Substitutions in a nanobody against an Arc family DNA-binding protein

The target is an Arc family DNA-binding protein from Pseudomonas: MSREDSQFKLRMPAELREKVEASAKEAKRSLNAEIVARLEDSLAEVSPPQTLLPAAKAKELAAASRQKISSVIKNRVAENVSRAIRFGHASTEIEVRDLELEFLSDKAFDELSASISSYLNDAGYVAEWDGPLYLSVSFEDS

The starting binder is a nanobody, numbered sequentially along its chain: QVQLVESGGGLVQVGGSLRLSCVVSGSISDDSFMGWYRQAPGKRREMVADIAYGGRAFYAGSVKGRFTISRDNAKKTSYLQMNNVKPEDTGVYYCRLVDEGSYWGQGTQVTVSS

This is the structural model for those sequences.
């Protein structure tokens, strides 16, 4: 954040501020940095941009997007596990093909998949990846 | 209709090599995956390898470094090159196409003997 940037006052509902502060703490950055990052991300174009970004900025934004992909997958796991519990199933399979993970670098895919597997294993689940297509999650003996 | 036909299965000595082929009849999209799965007696079917249309491959840990998946999009064919085979590689190998739907071949037996 440049000291040359303009400033303005923002009123935030208390509950929203608490959520954003918690998120900033988890991301290990200031409240201002968290808000700016979320606004930049929200304003990212869905269609191709009119101008070409510098490669260093493209790398930074791609890294931030991979954090969102991780959250998407974790949410799908939670939803599918909840459904499996309701039906008394011992496992579930999460589709991830729509996330186009085959276009991630080897390093990015390995880091993403390992991070999610570790998260699930820490919670007591067995996680098995079917490449970029499916993630299988088990929580009882098969 | 989409049909998948595996070939190349059979008996192979421990440490030997075998090449499986899978030919797809019908249309294949440019975002399709082809894959190989296997099922040993008394075990559930497990992923062996997947390959994206552009050629990026993914492998089960148990076969990484020994098996290679490839595809020829003009021939609508995937190949599984199995090197340094082990007794635990024994099973029925299934070809899979993941396109607008998921399609399976009939399976081909691979038996690794000492």
């Amino acid at each position: 954040m440049s000291r040359e940037d303009s400033q303005f006052k923002l009123r935030m509902p208390a509950e929203l501020r608490e959520k954003v502060e918690a998120s900033a703490k988890e991301a290990k950055r200031s409240l201002n940095a968290e808000i700016v990052a979320r606004l930049e991300d929200s304003l990212a174009e869905v269609s191709p941009p009119q101008t070409l970004l510098p490669a260093a900025k493209a790398k930074e934004l791609a890294a931030a997007s991979r954090q969102k992909i991780s959250s998407v997958i974790k949410n799908r796991v939670a939803e599918n596990v909840s459904r499996a519990i309701r039906f008394g199933h011992a496992s579930t399979e999460i589709e991830v093909r729509d996330l186009e993970l085959e276009f991630l670098s080897d390093k990015a895919f390995d880091e993403l998949s390992a991070s999610i597997s570790s998260y699930l294993n820490d919670a007591g689940y067995v996680a098995e990846w079917d490449g970029p297509l499916y993630l299988s999650v088990s929580f009882e003996d098969s | 209709q989409v049909q998948l036909v595996e070939s190349g299965g059979g008996l192979v000595q421990v440490g030997g090599s075998l090449r499986l082929s899978c030919v797809v009849s019908g249309s294949i999209s440019d975002d399709s995956f082809m894959g190989w799965y296997r099922q040993a007696p008394g075990k559930r079917r497990e992923m062996v390898a997947d390959i994206a249309y552009g050629g990026r491959a993914f492998y089960a840990g148990s076969v990484k470094g020994r098996f290679t998946i490839s595809r020829d999009n003009a021939k609508k064919t995937s190949y599984l090159q199995m090197n340094n085979v082990k007794p635990e590689d024994t099973g029925v190998y299934y070809c899979r196409l993941v396109d607008e739907g998921s399609y399976w071949g009939q399976g081909t037996q691979v038996t690794v003997s000492s």

Every structure and binding outcome here is computed, not measured.

The variant carrying S32R and F33Y in CDR1 and D50T in CDR2 is predicted to lose affinity for the target. Binder S32 only grazes target R97, whereas R32 sets a positive charge beside it, and neighbouring binder D31 loses its salt bridge and backbone hydrogen bond to that arginine. The salt bridge from binder R44 to target E128 also goes. Repulsion may outweigh the new hydrogen bond from Y33 to target E102 and the packing of T50 against target P132 and L133, though the three effects cannot be separated.

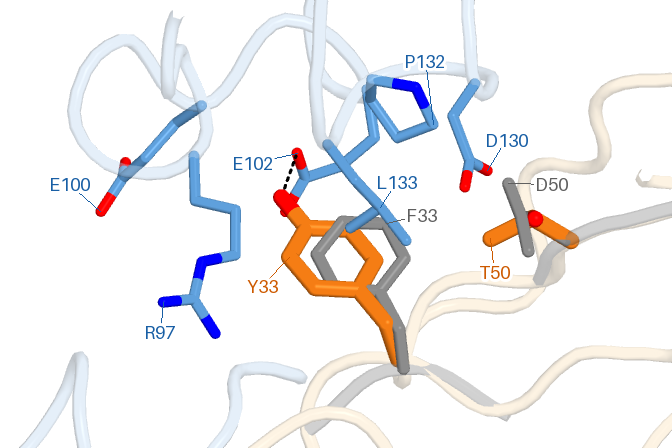
F33Y and D50T near target R97, E102, P132 and L133, with the old binder laid onto the new pose, old side chains gray, new ones orange and target residues blue. Here and below, any dashes link polar atoms that lie close in one sampled model; the text follows the consensus of the predictions, so the two can differ.

On this prediction, S32D in CDR1 with R56Q in CDR2 would make binding far weaker. In the starting design, binder R56 hydrogen-bonds to the backbone of target E102 and L104 and forms a salt bridge with target D106. Glutamine is shorter and uncharged, so it probably cannot replace that network. The variant has no reliable pose, however, and S32D may share the responsibility.

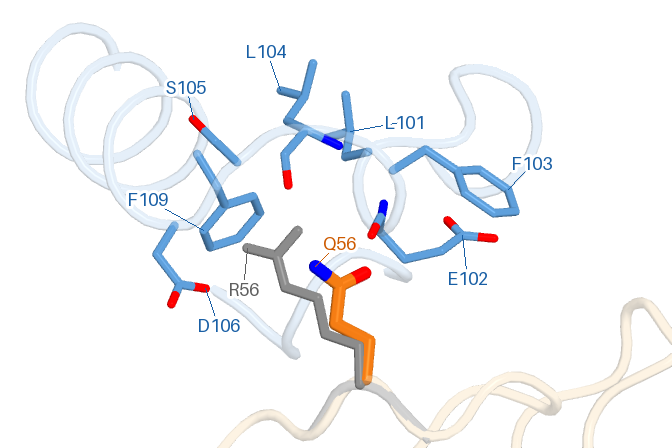
R56Q near target E102, L104 and D106, with the variant laid onto the earlier pose.

For D50K in CDR2 with R96F and D99Q in CDR3, predicted affinity is sharply down. Originally, binder D50 lies near the like charge of target D130, R96 pairs with that aspartate and hydrogen-bonds to target Y134, and D99 makes a backbone hydrogen bond to target R97. Lysine might seem a better neighbour for D130, but phenylalanine removes its existing partner. No dependable complex emerges to distinguish these effects.

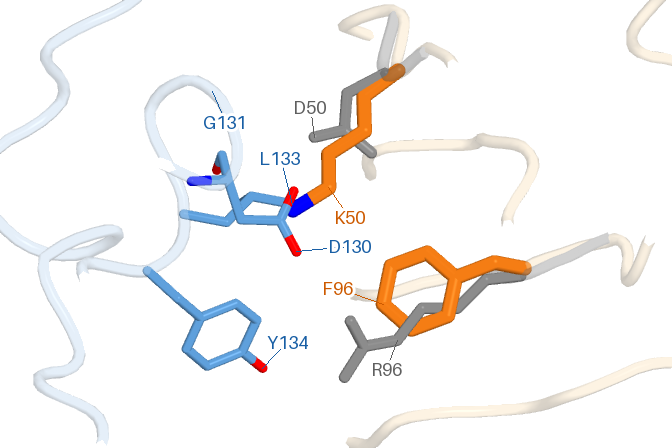
D50K and R96F near target D130, L133 and Y134, superimposed on the earlier pose.

Set against the starting design, the variant with F58I in CDR2 and R96K is far inferior in predicted binding. The ring of binder F58 rests against target E102, F109, G131 and P132, a surface that isoleucine would probably cover less well. Lysine keeps the charge of R96 but lacks its flat, hydrogen-bonding guanidinium group. Either loss could matter, and the new contacts are uncertain.

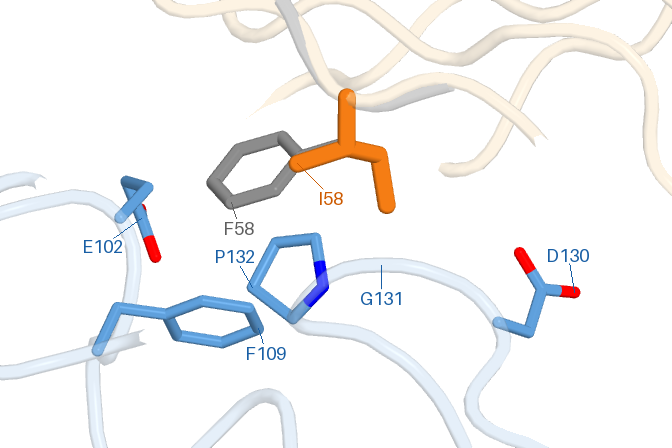
F58I near target E102, F109, G131 and P132, superimposed on the earlier pose.

Should R96Q alone be adopted, the target is expected to be held far more weakly. The binder can no longer be placed with confidence, and here a single substitution is responsible. Glutamine can form hydrogen bonds, so the result suggests that the charge and reach of arginine matter beside target D130 and Y134.

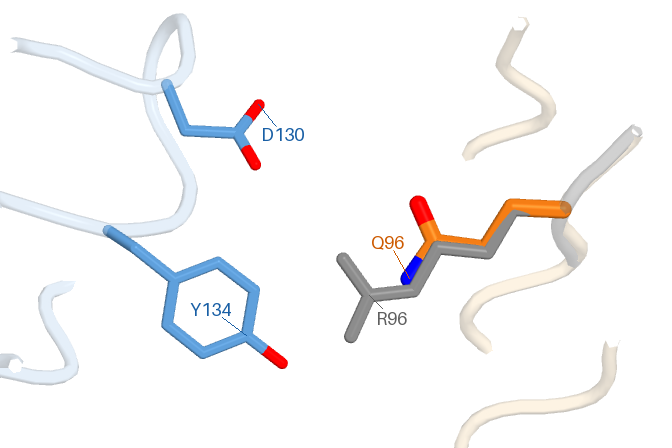
R96Q near target D130 and Y134, superimposed on the earlier pose.

Computationally, the binder carrying D31G and F33Y in CDR1 binds less favorably than the starting design. Glycine keeps the backbone hydrogen bond to target R97 but gives up the salt bridge. Tyrosine preserves the ring's packing and hydrogen-bonds to target E102, while binder A52 loses touch with that glutamate and binder V98 reaches target L133. Both variants containing Y33 thus add a hydrogen bond yet fare worse, although neither isolates the tyrosine.

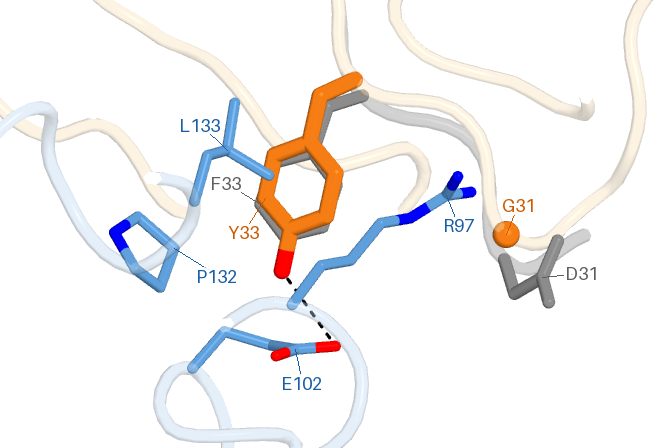
F33Y and D31G with target R97, E102, P132 and L133.

The variant combining D31G and F33K with V98T in CDR3 is predicted to lose a great deal of affinity. Binder F33 normally lies against target E102, P132 and L133, and V98 against target R97. Making both side chains polar plausibly erodes that packing, on top of removing the charge of D31, but there is no trustworthy pose to confirm it.

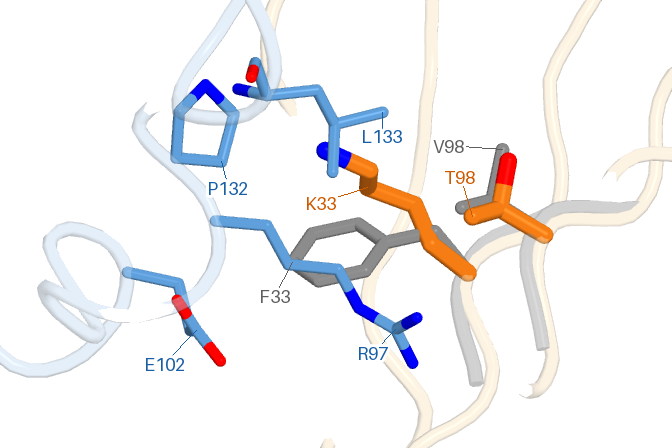
F33K and V98T near target R97, E102, P132 and L133, superimposed on the earlier pose.

On this prediction, F33W, R56Y and R96Y together would make binding much weaker. The substitutions enlarge the CDR1 ring and remove the arginines that pair with target D106 and D130. The variant's placement is unresolved, but neutral aromatic rings are probably poor replacements for positive charges on this acidic surface.

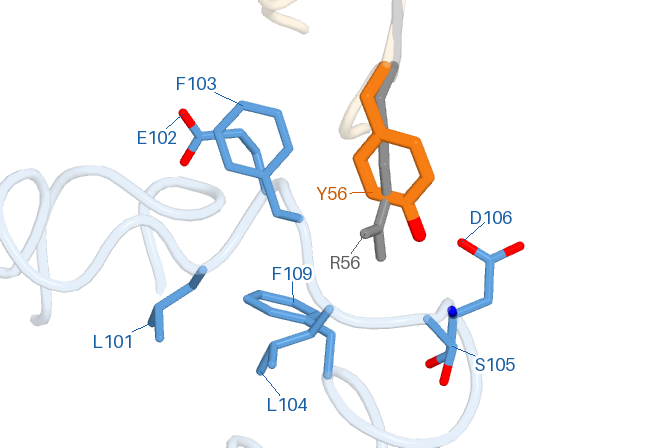
R56Y near target E102, L104 and D106, superimposed on the earlier pose.

With D30S in CDR1 and V98L in CDR3, predicted affinity is up. The longer leucine keeps valine's contact with target R97, adds a backbone hydrogen bond to it and extends to target L133. Binder position 30 has no lasting contact before or after, so the added hydrophobic packing is the likelier explanation, though it is not isolated. The gain comes despite the loss of salt bridges from binder D31 to target R97 and from binder R96 to target D130. This variant becomes the best design so far.

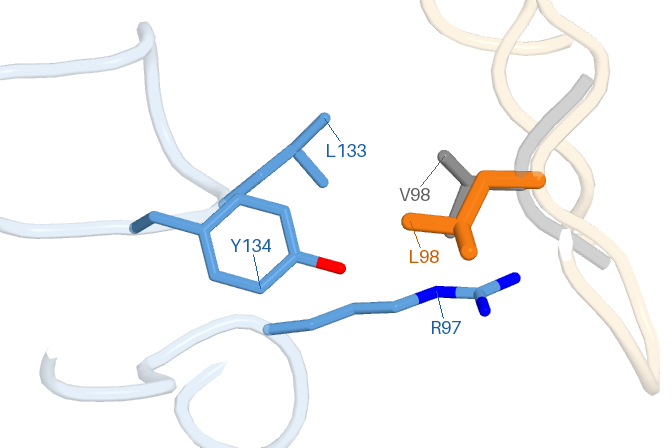
V98L with target R97, L133 and Y134.

Set against that design, the L98M variant is inferior in modelled binding. Methionine keeps the backbone hydrogen bond but leans on target Y134 instead of R97 and L133. Binder R96 meanwhile trades its hydrogen bond to target Y134 for the salt bridge with D130. The branched leucine appears to fit this site better than a flexible, unbranched chain, and it stays.

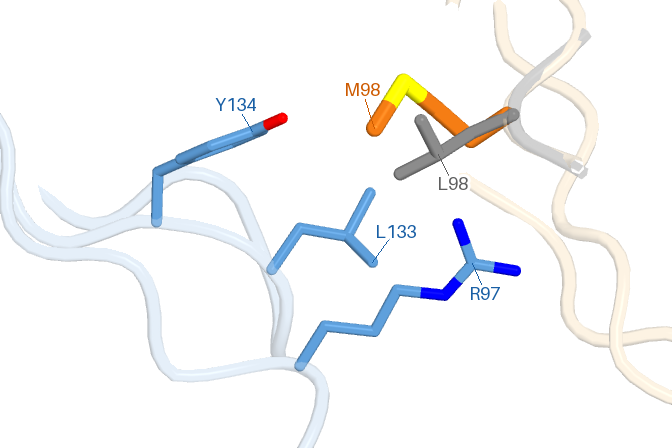
L98M with target R97, L133 and Y134.

Should S102R in CDR3 be adopted, the target is expected to be held about equally tightly. Serine has no consistent contact, whereas arginine forms a salt bridge with target E93 and both packs against and hydrogen-bonds to target Y134. Binder D31 and R96 also regain their salt bridges. In exchange, binder R96 and L98 lose their hydrogen bonds to target Y134 and R97, and framework Y37 loses its packing against target D130. Gains and losses seem to cancel, and the variant is set aside.

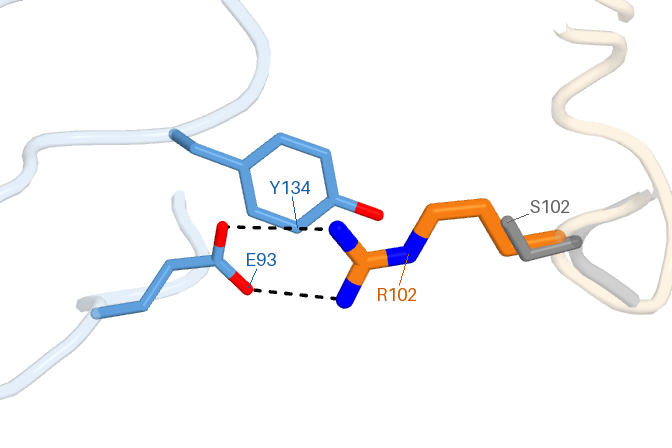
S102R near target E93 and Y134, with the old binder laid onto the new pose.

Computationally, the binder carrying F58Y binds far less favorably than the best design so far. The only addition is a hydroxyl on the ring that meets target E102, F109, G131 and P132, yet no credible pose remains. The site may lack room for a polar group at the ring's tip, or a partner to satisfy it.

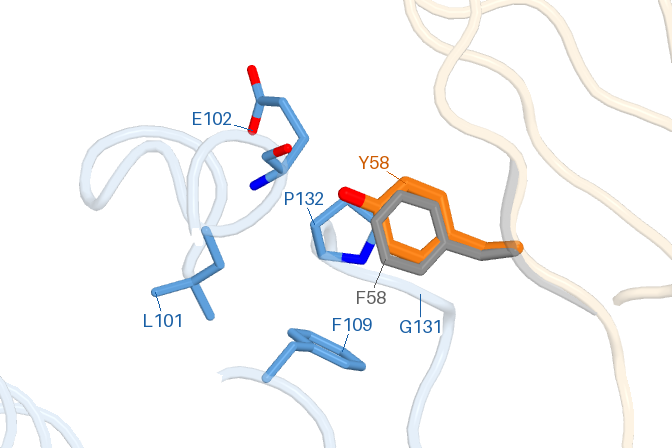
F58Y near target E102, F109, G131 and P132, superimposed on the earlier pose.

The variant with D50H and L98I is predicted to lose much of its affinity. Histidine removes the like-charge pairing with target D130 and packs against it, while isoleucine still touches target R97 and L133 but loses the backbone hydrogen bond. Binder D31 recovers its salt bridge, and binder Y37 stops packing against target D130. These modest changes do not explain so large a decline.

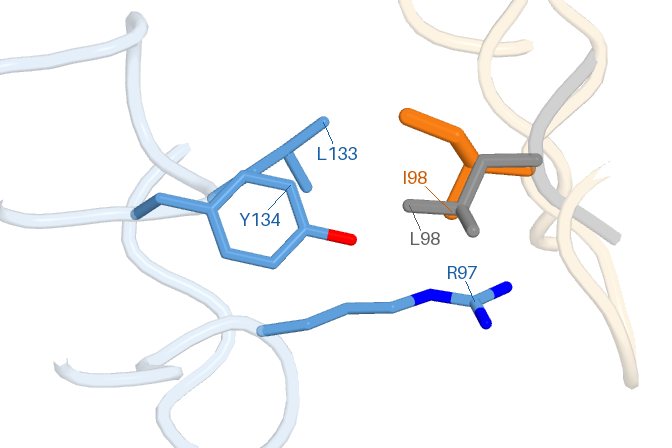
L98I with target R97, L133 and Y134.

On this prediction, F58T, R96F and D99Y would make binding far weaker. Threonine removes the ring beside target F109 and P132, phenylalanine cannot hydrogen-bond to target Y134 as R96 does, and tyrosine adds bulk near target R97. No pose is reliable, but the R96Q result suggests that losing the arginine could be enough.

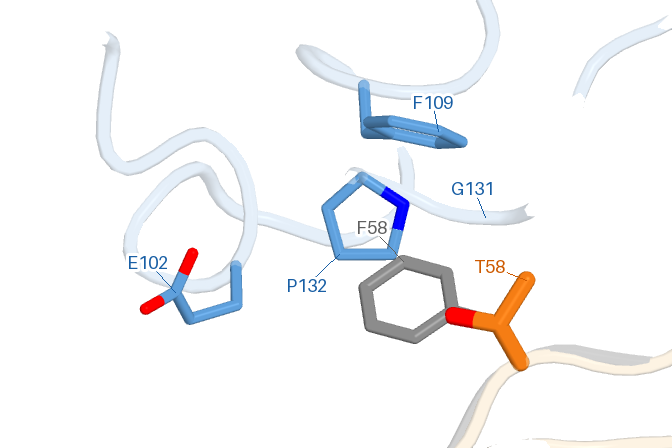
F58T near target E102, F109, G131 and P132, superimposed on the earlier pose.

For A52N in CDR2 with E100G and S102R in CDR3, predicted affinity is up. Asparagine turns alanine's simple contact with target E102 into a hydrogen bond, and binder R102 again meets target E93 and Y134. Binder position 100 has no stable contact, though removing its negative charge may suit an acidic site. Elsewhere, binder F33 reaches target R97 and binder R96 regains its salt bridge, while binder R96 and L98 lose their hydrogen bonds and R56 its packing against target E102. Since S102R alone makes little difference, the gain probably needs at least one of its companions. All three are carried forward.

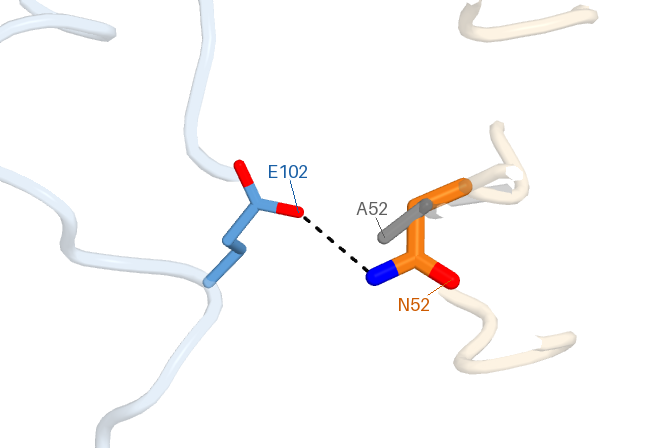
A52N with target E102.

Set against this new best design so far, the F58W variant is superior in predicted binding. Tryptophan touches the same target residues as phenylalanine: E102, F109, G131 and P132. Its broader indole ring probably covers them more fully without presenting a hydroxyl as tyrosine does, although tyrosine was tried in an earlier background. The substitution is kept.

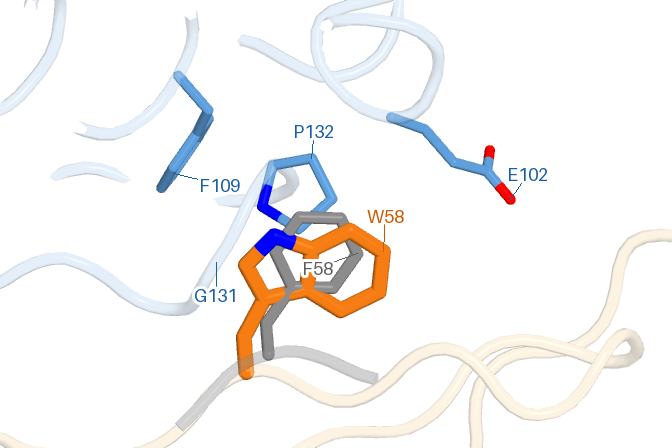
F58W with target E102, F109, G131 and P132.

The best design overall carries D30S, A52N, F58W, V98L, E100G and S102R, has a confidently modelled interface, and is predicted to bind far better than the start: QVQLVESGGGLVQVGGSLRLSCVVSGSISSDSFMGWYRQAPGKRREMVADINYGGRAWYAGSVKGRFTISRDNAKKTSYLQMNNVKPEDTGVYYCRLLDGGRYWGQGTQVTVSS

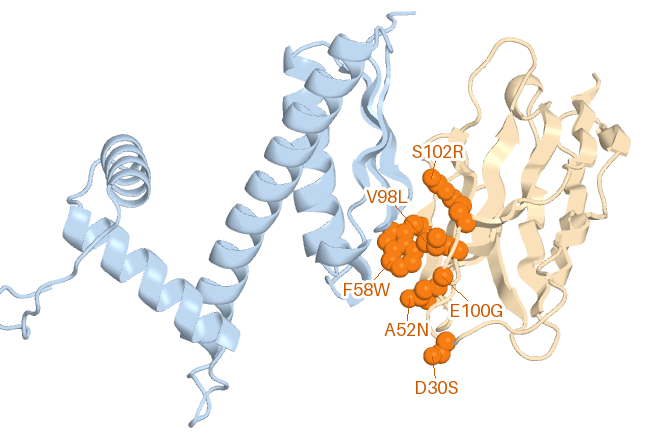
The whole final complex, with the target pale blue, the binder pale orange and the side chains that differ from the start as orange spheres.

The predictions favor a binder that covers the target's G131, P132 and L133 stretch and nearby F109 with hydrophobic side chains: phenylalanine at binder position 33, tryptophan at 58 and leucine at 98. Around this packing they favor arginines facing acidic residues, above all binder R96 at target D130 and, on less direct evidence, R56 at target D106 and the nearby backbone. Framework Y37 and M47 also meet target D130, and binder D31 makes a backbone hydrogen bond to target R97. Asparagine at 52, bonding to target E102, and arginine at 102, pairing with target E93, are favored as a set with glycine at 100.

The predictions argue against replacing binder R96, and against tyrosine at 58 or methionine at 98. Combined substitutions also cast doubt on smaller side chains at 58, replacements for F33 or R56, and a positive charge at 32 beside target R97. An added hydrogen bond or salt bridge does not by itself assure better predicted binding, because it can come at the cost of contacts elsewhere.